The target is an Smr domain-containing protein from Bacteroidota, possibly a single domain of it: MEQERYDIEKDKNDFVYWFFSEGPRGRIKKGVRFRHMPDVGKNAFNLAFGDWEDSTKSLDDRVVSNNGDHLKVLHSVAEAVREFMNLWPDAVLHVRGSTSSRTRLYQMGIASFWKEISQEFEIWGKEGKEWGPFKKGVNYGEFLLFKKIN

The starting design is an 81-residue minibinder: SEEIEEIRKKIRKIRKQIKKIRKEARKVKKKMKKAKKKGASKKEQEALELRYAVLQALLRTLRRELRKLLKEEAEARKKQQ

In silico complex, binder last:
Amino acid sequence: MEQERYDIEKDKNDFVYWFFSEGPRGRIKKGVRFRHMPDVGKNAFNLAFGDWEDSTKSLDDRVVSNNGDHLKVLHSVAEAVREFMNLWPDAVLHVRGSTSSRTRLYQMGIASFWKEISQEFEIWGKEGKEWGPFKKGVNYGEFLLFKKIN
Amino acid sequence: SEEIEEIRKKIRKIRKQIKKIRKEARKVKKKMKKAKKKGASKKEQEALELRYAVLQALLRTLRRELRKLLKEEAEARKKQQ
């Protein structure tokens, strides 16, 4: 079986996960950051993904460095989400791209892995001003993701 | 029967969760109206709107699960007869 994702490491604080994307542009450190949103709810977190800079401890989510590995990267992000949700099973994740390109990337990832994702998670999207369950083929500006009740 | 009672325990738990979240959603909706009327900041209004969306998403999920459990209870009762 070929590897479907990169190996993921976790910061001791449990709010940042990272991995290295490797390819024609070299070794690029990627980060997945969960940031608590207390104004929204005690279990609400913002999920952001992008290139990670160790020296500033910051995430660049405006430009996606591309090693031609979008599917592998998205699988790695999904694993980080699963690991976070195991620690925080009641979390509700809010996702909004900093650009339309980033938002489209998230939407493509959700749609591409729909069968796997929809078995574990409820996914909602915001179309215009209205929130509703995620549907393939609809352009969303924001997403909500949380574990299904079993 | 033991099967029916286990299903009923799950139903009671979910009904309690639904009641709690409905109550919170009503409180948040009132805060949204008040914030809009007093001209609260864009950031404050957006946070309340997102909170309301989260509560509505959770309610829809819980109501779907409740309907599923009620069907299971009914089928279990039918088999017992």

The site is a strand surface bearing the target's V92, H94, W124, W131, L144 and F146, bordered by loop residues V40 and I149 and charged groups such as R96, E122 and K126. The binder lays its second helix across it, from L50 to R64. All structures and binding effects here are computational estimates that only experiments could confirm. Each candidate is compared with the parent sequence, the best design up to that point.

V54A leaves predicted binding about the same. The binder's valine rests against target V92 and L144, which alanine only grazes, while binder A47 picks up target D39. The valine's extra bulk seems dispensable here, and the parent sequence stays.

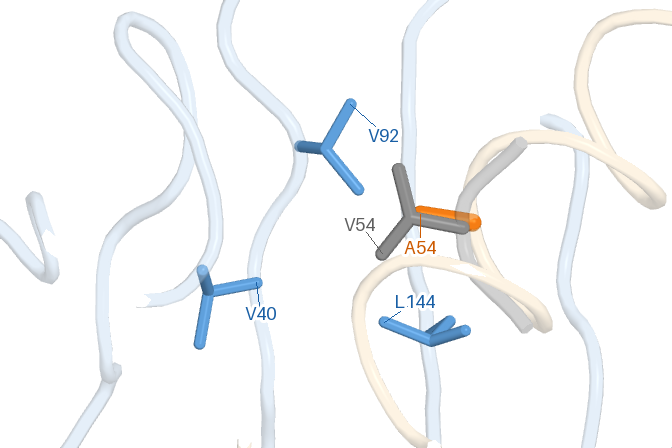
V54A beside target V40, V92 and L144, with the old side chain in gray, the new one in orange and target residues in blue. Dashes in these pictures mark polar contacts in a single prediction; the text goes by what most predictions agree on, which may be fewer bonds.

R60H is predicted to strengthen binding. Arginine lies against target W124 and P133, whereas histidine keeps only W124. A compact ring may suit the tryptophan better than a long, flexible cation, though the contacts alone do not explain the gain. H60 is carried forward.

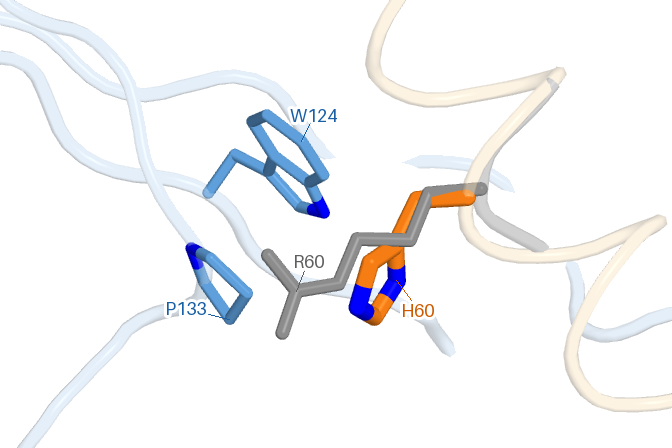
R60H with target W124 and P133.

A53M+A57G+T61D brings a large predicted loss. In the parent sequence, A53 meets target W131, A57 meets W124 and F146, and T61 meets E122, F146 and I149. The candidate cannot be placed reliably, so its contacts are unknown. Glycine may loosen the helix, aspartate may repel E122, and methionine may crowd W131.

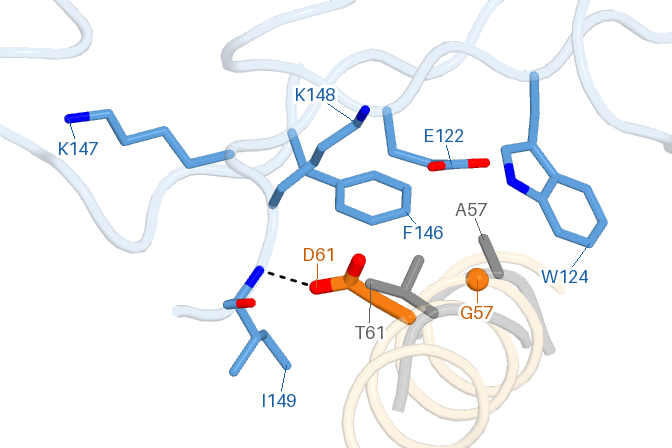
T61D and A57G near target E122, W124, F146 and I149.

With R51K, predicted binding hardly moves. Lysine still leans on target V40 but loses arginine's hydrogen bond to that residue's backbone, and binder E65 reaches target I149. The hydrogen bond appears to matter little, and R51 stays.

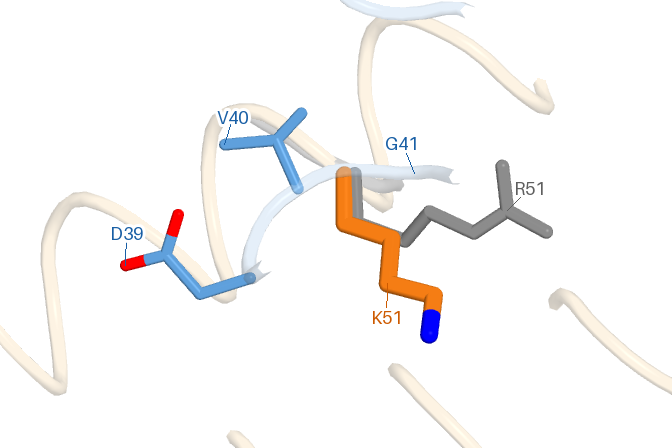
R51K beside target D39, V40 and G41.

A53E+V54L+L58A is predicted to weaken binding sharply. Glutamate keeps the contact with target W131, leucine adds V40 to V92 and L144, and binder H60 reaches target P133, but alanine at 58 loses F146. Putting a charge against the tryptophan could be costly, as could uncovering F146, although the changes cannot be separated.

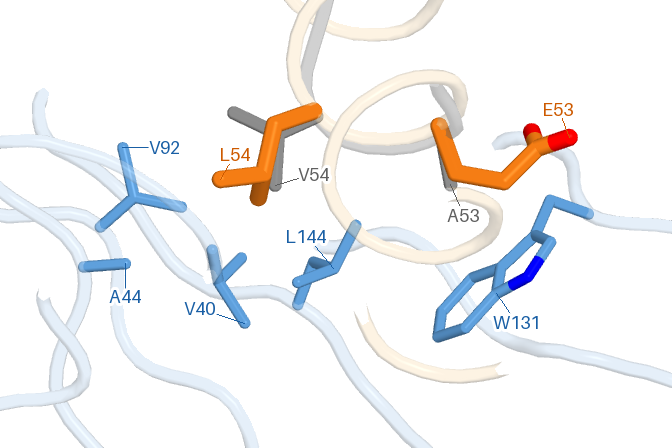
V54L and A53E among target V40, A44, V92, W131 and L144.

A large predicted loss follows E46R+A57E+L62I, and no dependable binding position emerges. The parent sequence has E46 just within reach of target R96, A57 against W124 and F146, and L62 against I149. Burying a carboxylate between aromatic rings is a plausible cause, as is bringing one arginine toward another.

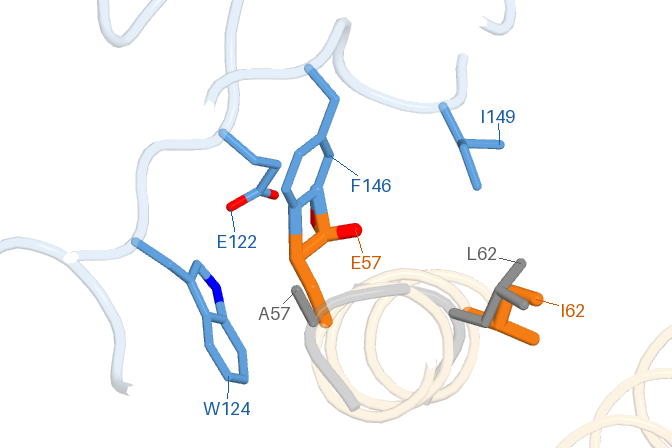
A57E and L62I with target E122, W124, F146 and I149.

E46Q+L50K+A53Y is also predicted to weaken binding greatly, leaving the binder's placement uncertain. L50 normally nestles among target M37, V40, H94 and W131, a largely nonpolar spot that probably suits lysine poorly. Tyrosine may be too large for the space A53 occupies beside W131, and glutamine removes a negative charge near R96.

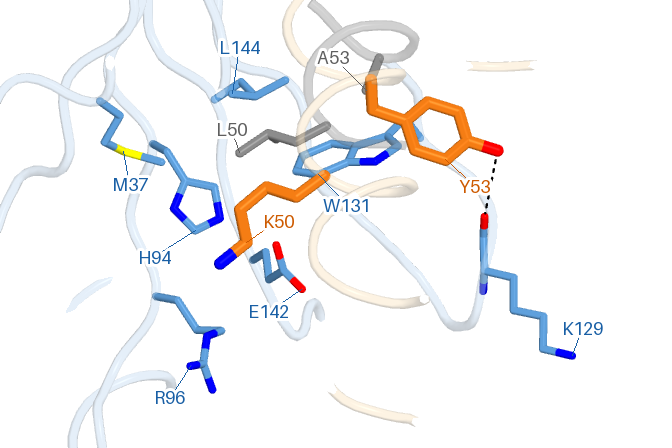
L50K and A53Y near target M37, H94, R96 and W131.

A53G+A57V+T61L gives a predicted gain and becomes the parent sequence. Glycine only skims target W124, W131 and L144. Valine adds V92 to the W124 and F146 contacts of alanine, while leucine keeps F146 and I149 and leaves E122. Elsewhere, binder E46 forms a salt bridge with target R96 and E49 meets K126, though binder K36 nears the like-charged K129. Binder V54, L58 and L62 lose V92, F146 and I149, respectively. Less bulk at 53 and more at 57 may let the helix settle differently, but the gain belongs to the whole set.

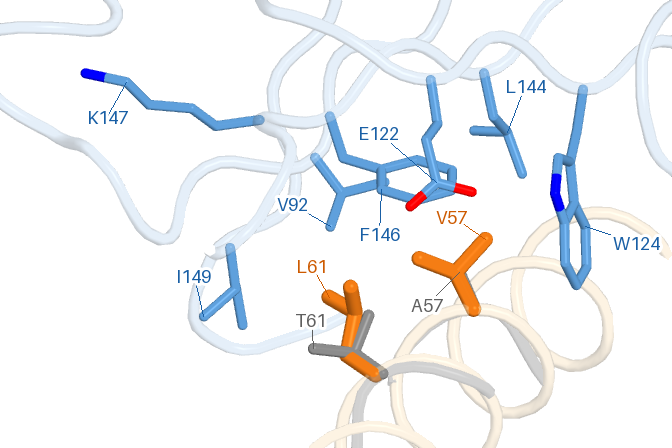
T61L and A57V near target V92, W124, F146 and I149, with the old binder laid onto the new pose.

For I21T+E24L+K38A, the result is a predicted loss. All three lie in the binder's first helix, with no lasting target contact before or after, yet the binder adopts a different pose. Contacts at these positions offer no explanation; an indirect effect on how the helices sit together is possible.

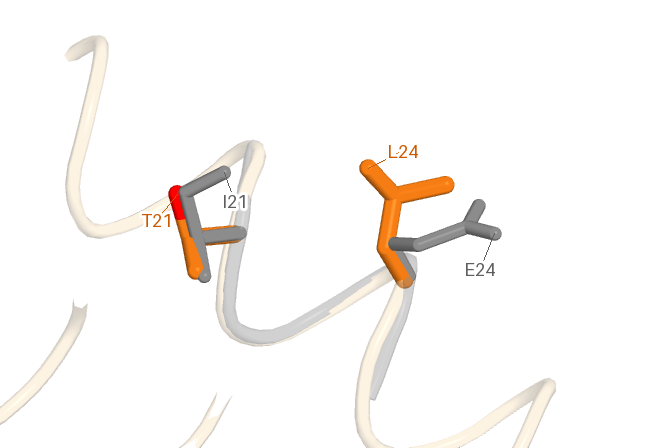
I21T and E24L, with the old binder laid onto the new pose and no target residue close enough to draw.

Q56M+L58N+R64N is predicted to strengthen binding, and all three changes are kept. Methionine lies against target W124 as glutamine did, offering the ring a less polar partner. Asparagine at 58 hydrogen-bonds to target N43, where leucine had no stable contact. Position 64 trades its salt bridge with target E122 for contact with I149. Binder V54 also gains target A44, and V57 gains L144, so a closer nonpolar fit may contribute.

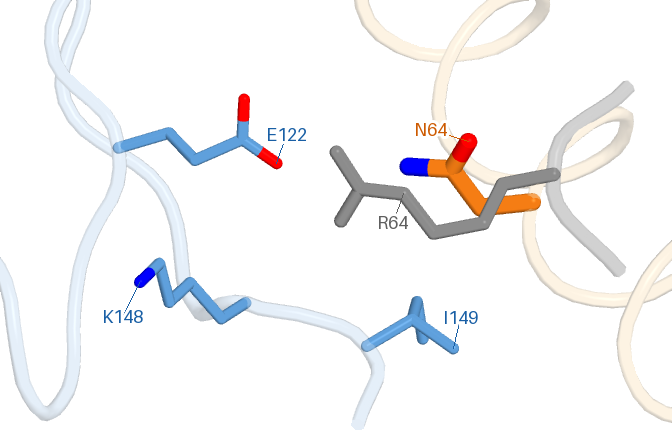
R64N with target E122, K148 and I149.

E46P+E49G+M56V produces a predicted loss. Proline gives up the salt bridge to target R96. Glycine only brushes W131, whereas E49 makes a backbone hydrogen bond to it, lies along K126 and K129, and pairs with the charge of K126. Valine still touches W124. The loss may reflect the missing acids at this basic edge, or the tendency of proline and glycine to destabilize helices.

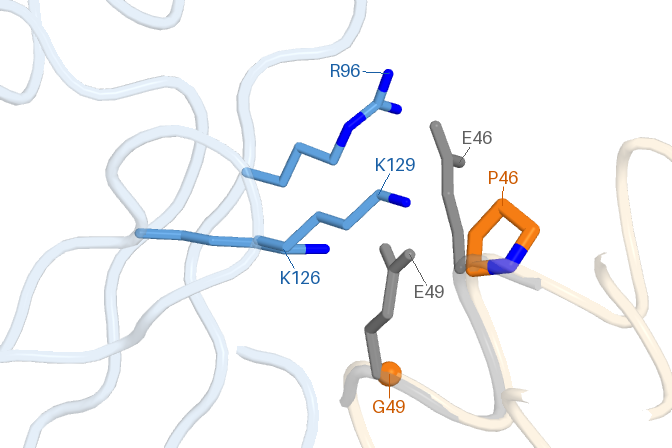
E49G and E46P near target R96, K126 and K129.

V54D+V57I+E65D is predicted to weaken binding severely, with no trustworthy model of the complex. In the parent sequence, V54 sits against target V40 and A44, V57 fits among V92, W124, L144 and F146, and E65 scarcely reaches I149. Aspartate at 54 is the likeliest problem, since its charge would be shielded from water by nonpolar neighbors.

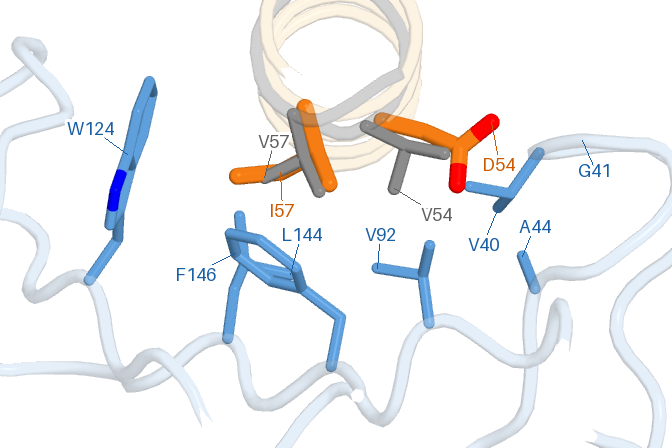
V57I and V54D among target V40, A44, V92, W124, L144 and F146.

E65K makes no appreciable difference to predicted binding. Lysine rests on target I149, which glutamate hardly reaches. This peripheral position seems indifferent to the sign of its charge, and E65 remains.

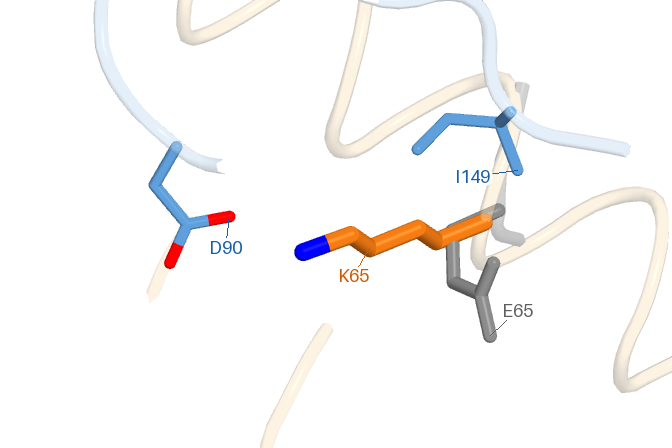
E65K with target D90 and I149.

The combination E46R+V57I+K68M yields a predicted loss. Arginine replaces the salt bridge to target R96 with one to E142, but sits close to the positive R96 and K126. Isoleucine keeps the same partners as valine. Methionine settles against target I149 and N150, where lysine only grazes N150; binder L50 gains L144, and N64 loses I149. Charge repulsion is a reasonable explanation, though crowding by isoleucine cannot be excluded.

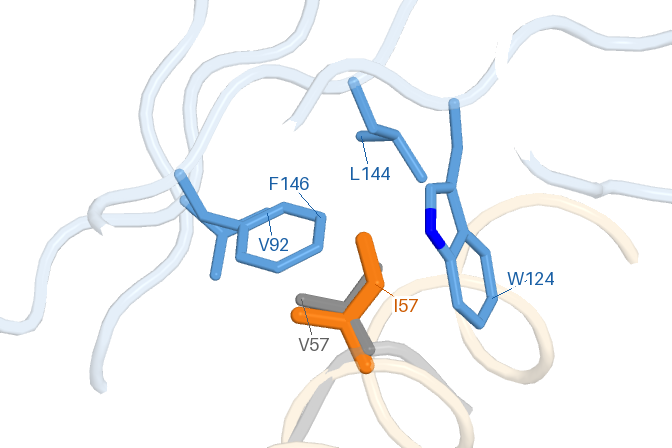
V57I among target V92, W124, L144 and F146.

G53A+N58L+L61T, which restores three starting residues, is predicted to weaken binding. Alanine presses on target W131, leucine loses the hydrogen bond to N43, and threonine keeps I149 but not F146. Binder E49 also loses its packing with target K126 and its backbone bond to W131, and V54 loses A44. These wider effects suggest a small shift of the helix, perhaps from the added methyl at 53.

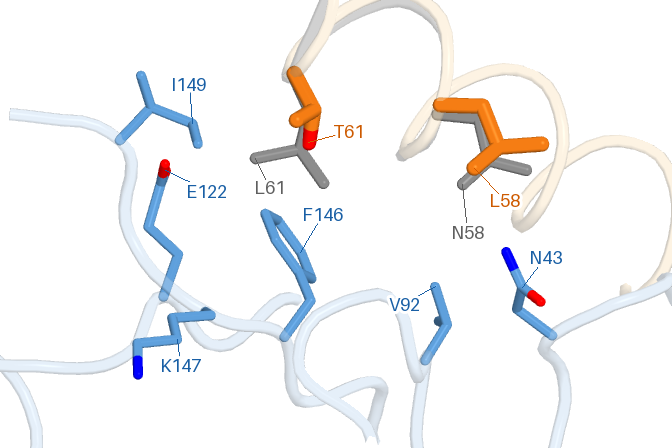
L61T and N58L near target N43, F146 and I149.

Predicted binding holds level with K36E+E46D+L61N, so the parent sequence stands. Glutamate at 36 comes just within range of target K129, where lysine had no regular contact. Aspartate at 46 pairs with K126 instead of R96, and asparagine keeps leucine's contacts with F146 and I149. An acid at 46 can apparently use either basic partner, and 61 need not be strictly hydrophobic in this combination.

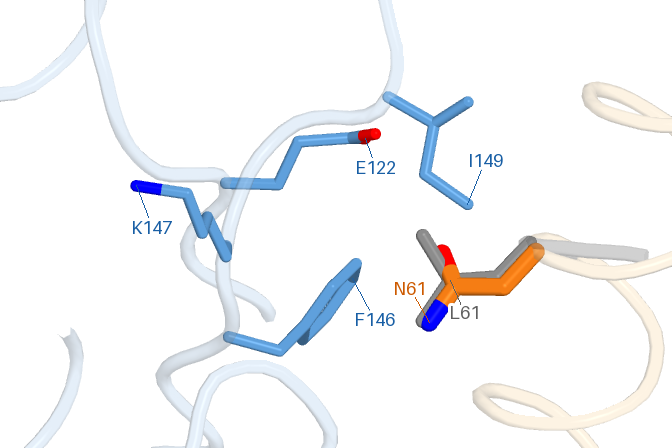
L61N with target E122, F146, K147 and I149.

K36E+R51K+N58R gives neither a clear predicted gain nor a loss, and is not adopted. Glutamate forms a new salt bridge with target K129, lysine keeps the contact with V40, and arginine at 58 loses the hydrogen bond to N43 without finding another partner. The two polar interactions may offset each other, or both may be minor.

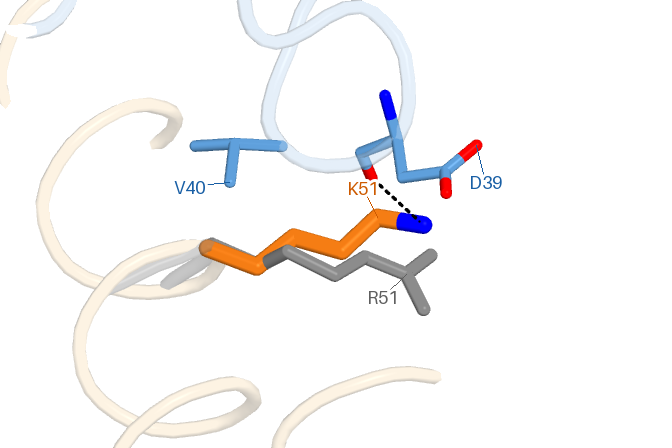
R51K beside target D39 and V40.

The best design overall carries A53G+Q56M+A57V+L58N+R60H+T61L+R64N. It shows a large predicted gain over the start, with a confidently modelled interface: SEEIEEIRKKIRKIRKQIKKIRKEARKVKKKMKKAKKKGASKKEQEALELRYGVLMVNLHLLRNELRKLLKEEAEARKKQQ

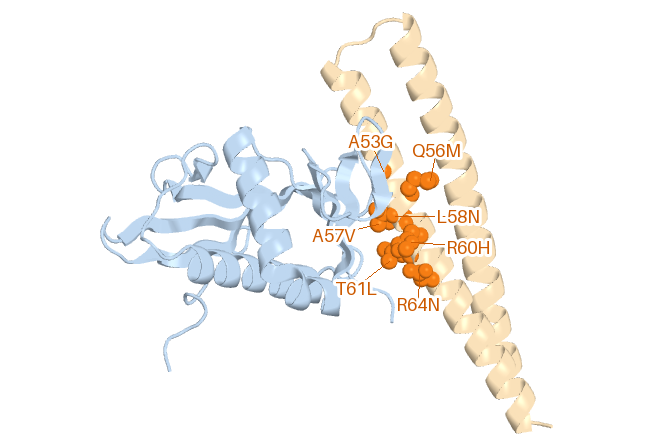
The whole final complex, with the target in pale blue, the binder in pale orange and side chains that differ from the start as orange spheres.

The predictions favor a helix with a closely fitted, uncharged center. Leucine at binder position 50 meets target V40, H94 and W131, a small nonpolar residue at 54 faces V40 and A44, and valine at 57 sits among V92, W124, L144 and F146. Glycine at 53 appears to leave room for W131. Methionine at 56 and histidine at 60 flank target W124, with H60 also touching F146 and hydrogen-bonding to E122 in the final model. Leucine at 61 covers F146 and I149, though asparagine seems tolerated. Apart from H60, these residues draw their support from combined changes.

At the rim, the models favor acids at binder positions 46 and 49 facing target R96 and K126, and the final design also pairs binder K29 with target E130. Asparagines at 58 and 64 fit beside target N43 and I149, though neither is shown to be essential, and positions 51 and 65 tolerate lysine. The predictions argue against charges at 50, 53, 54 or 57, bulk at 53, arginine at 46, and helix breakers in place of the two acids. Changes to the first helix also deserve care, even where it does not touch the target.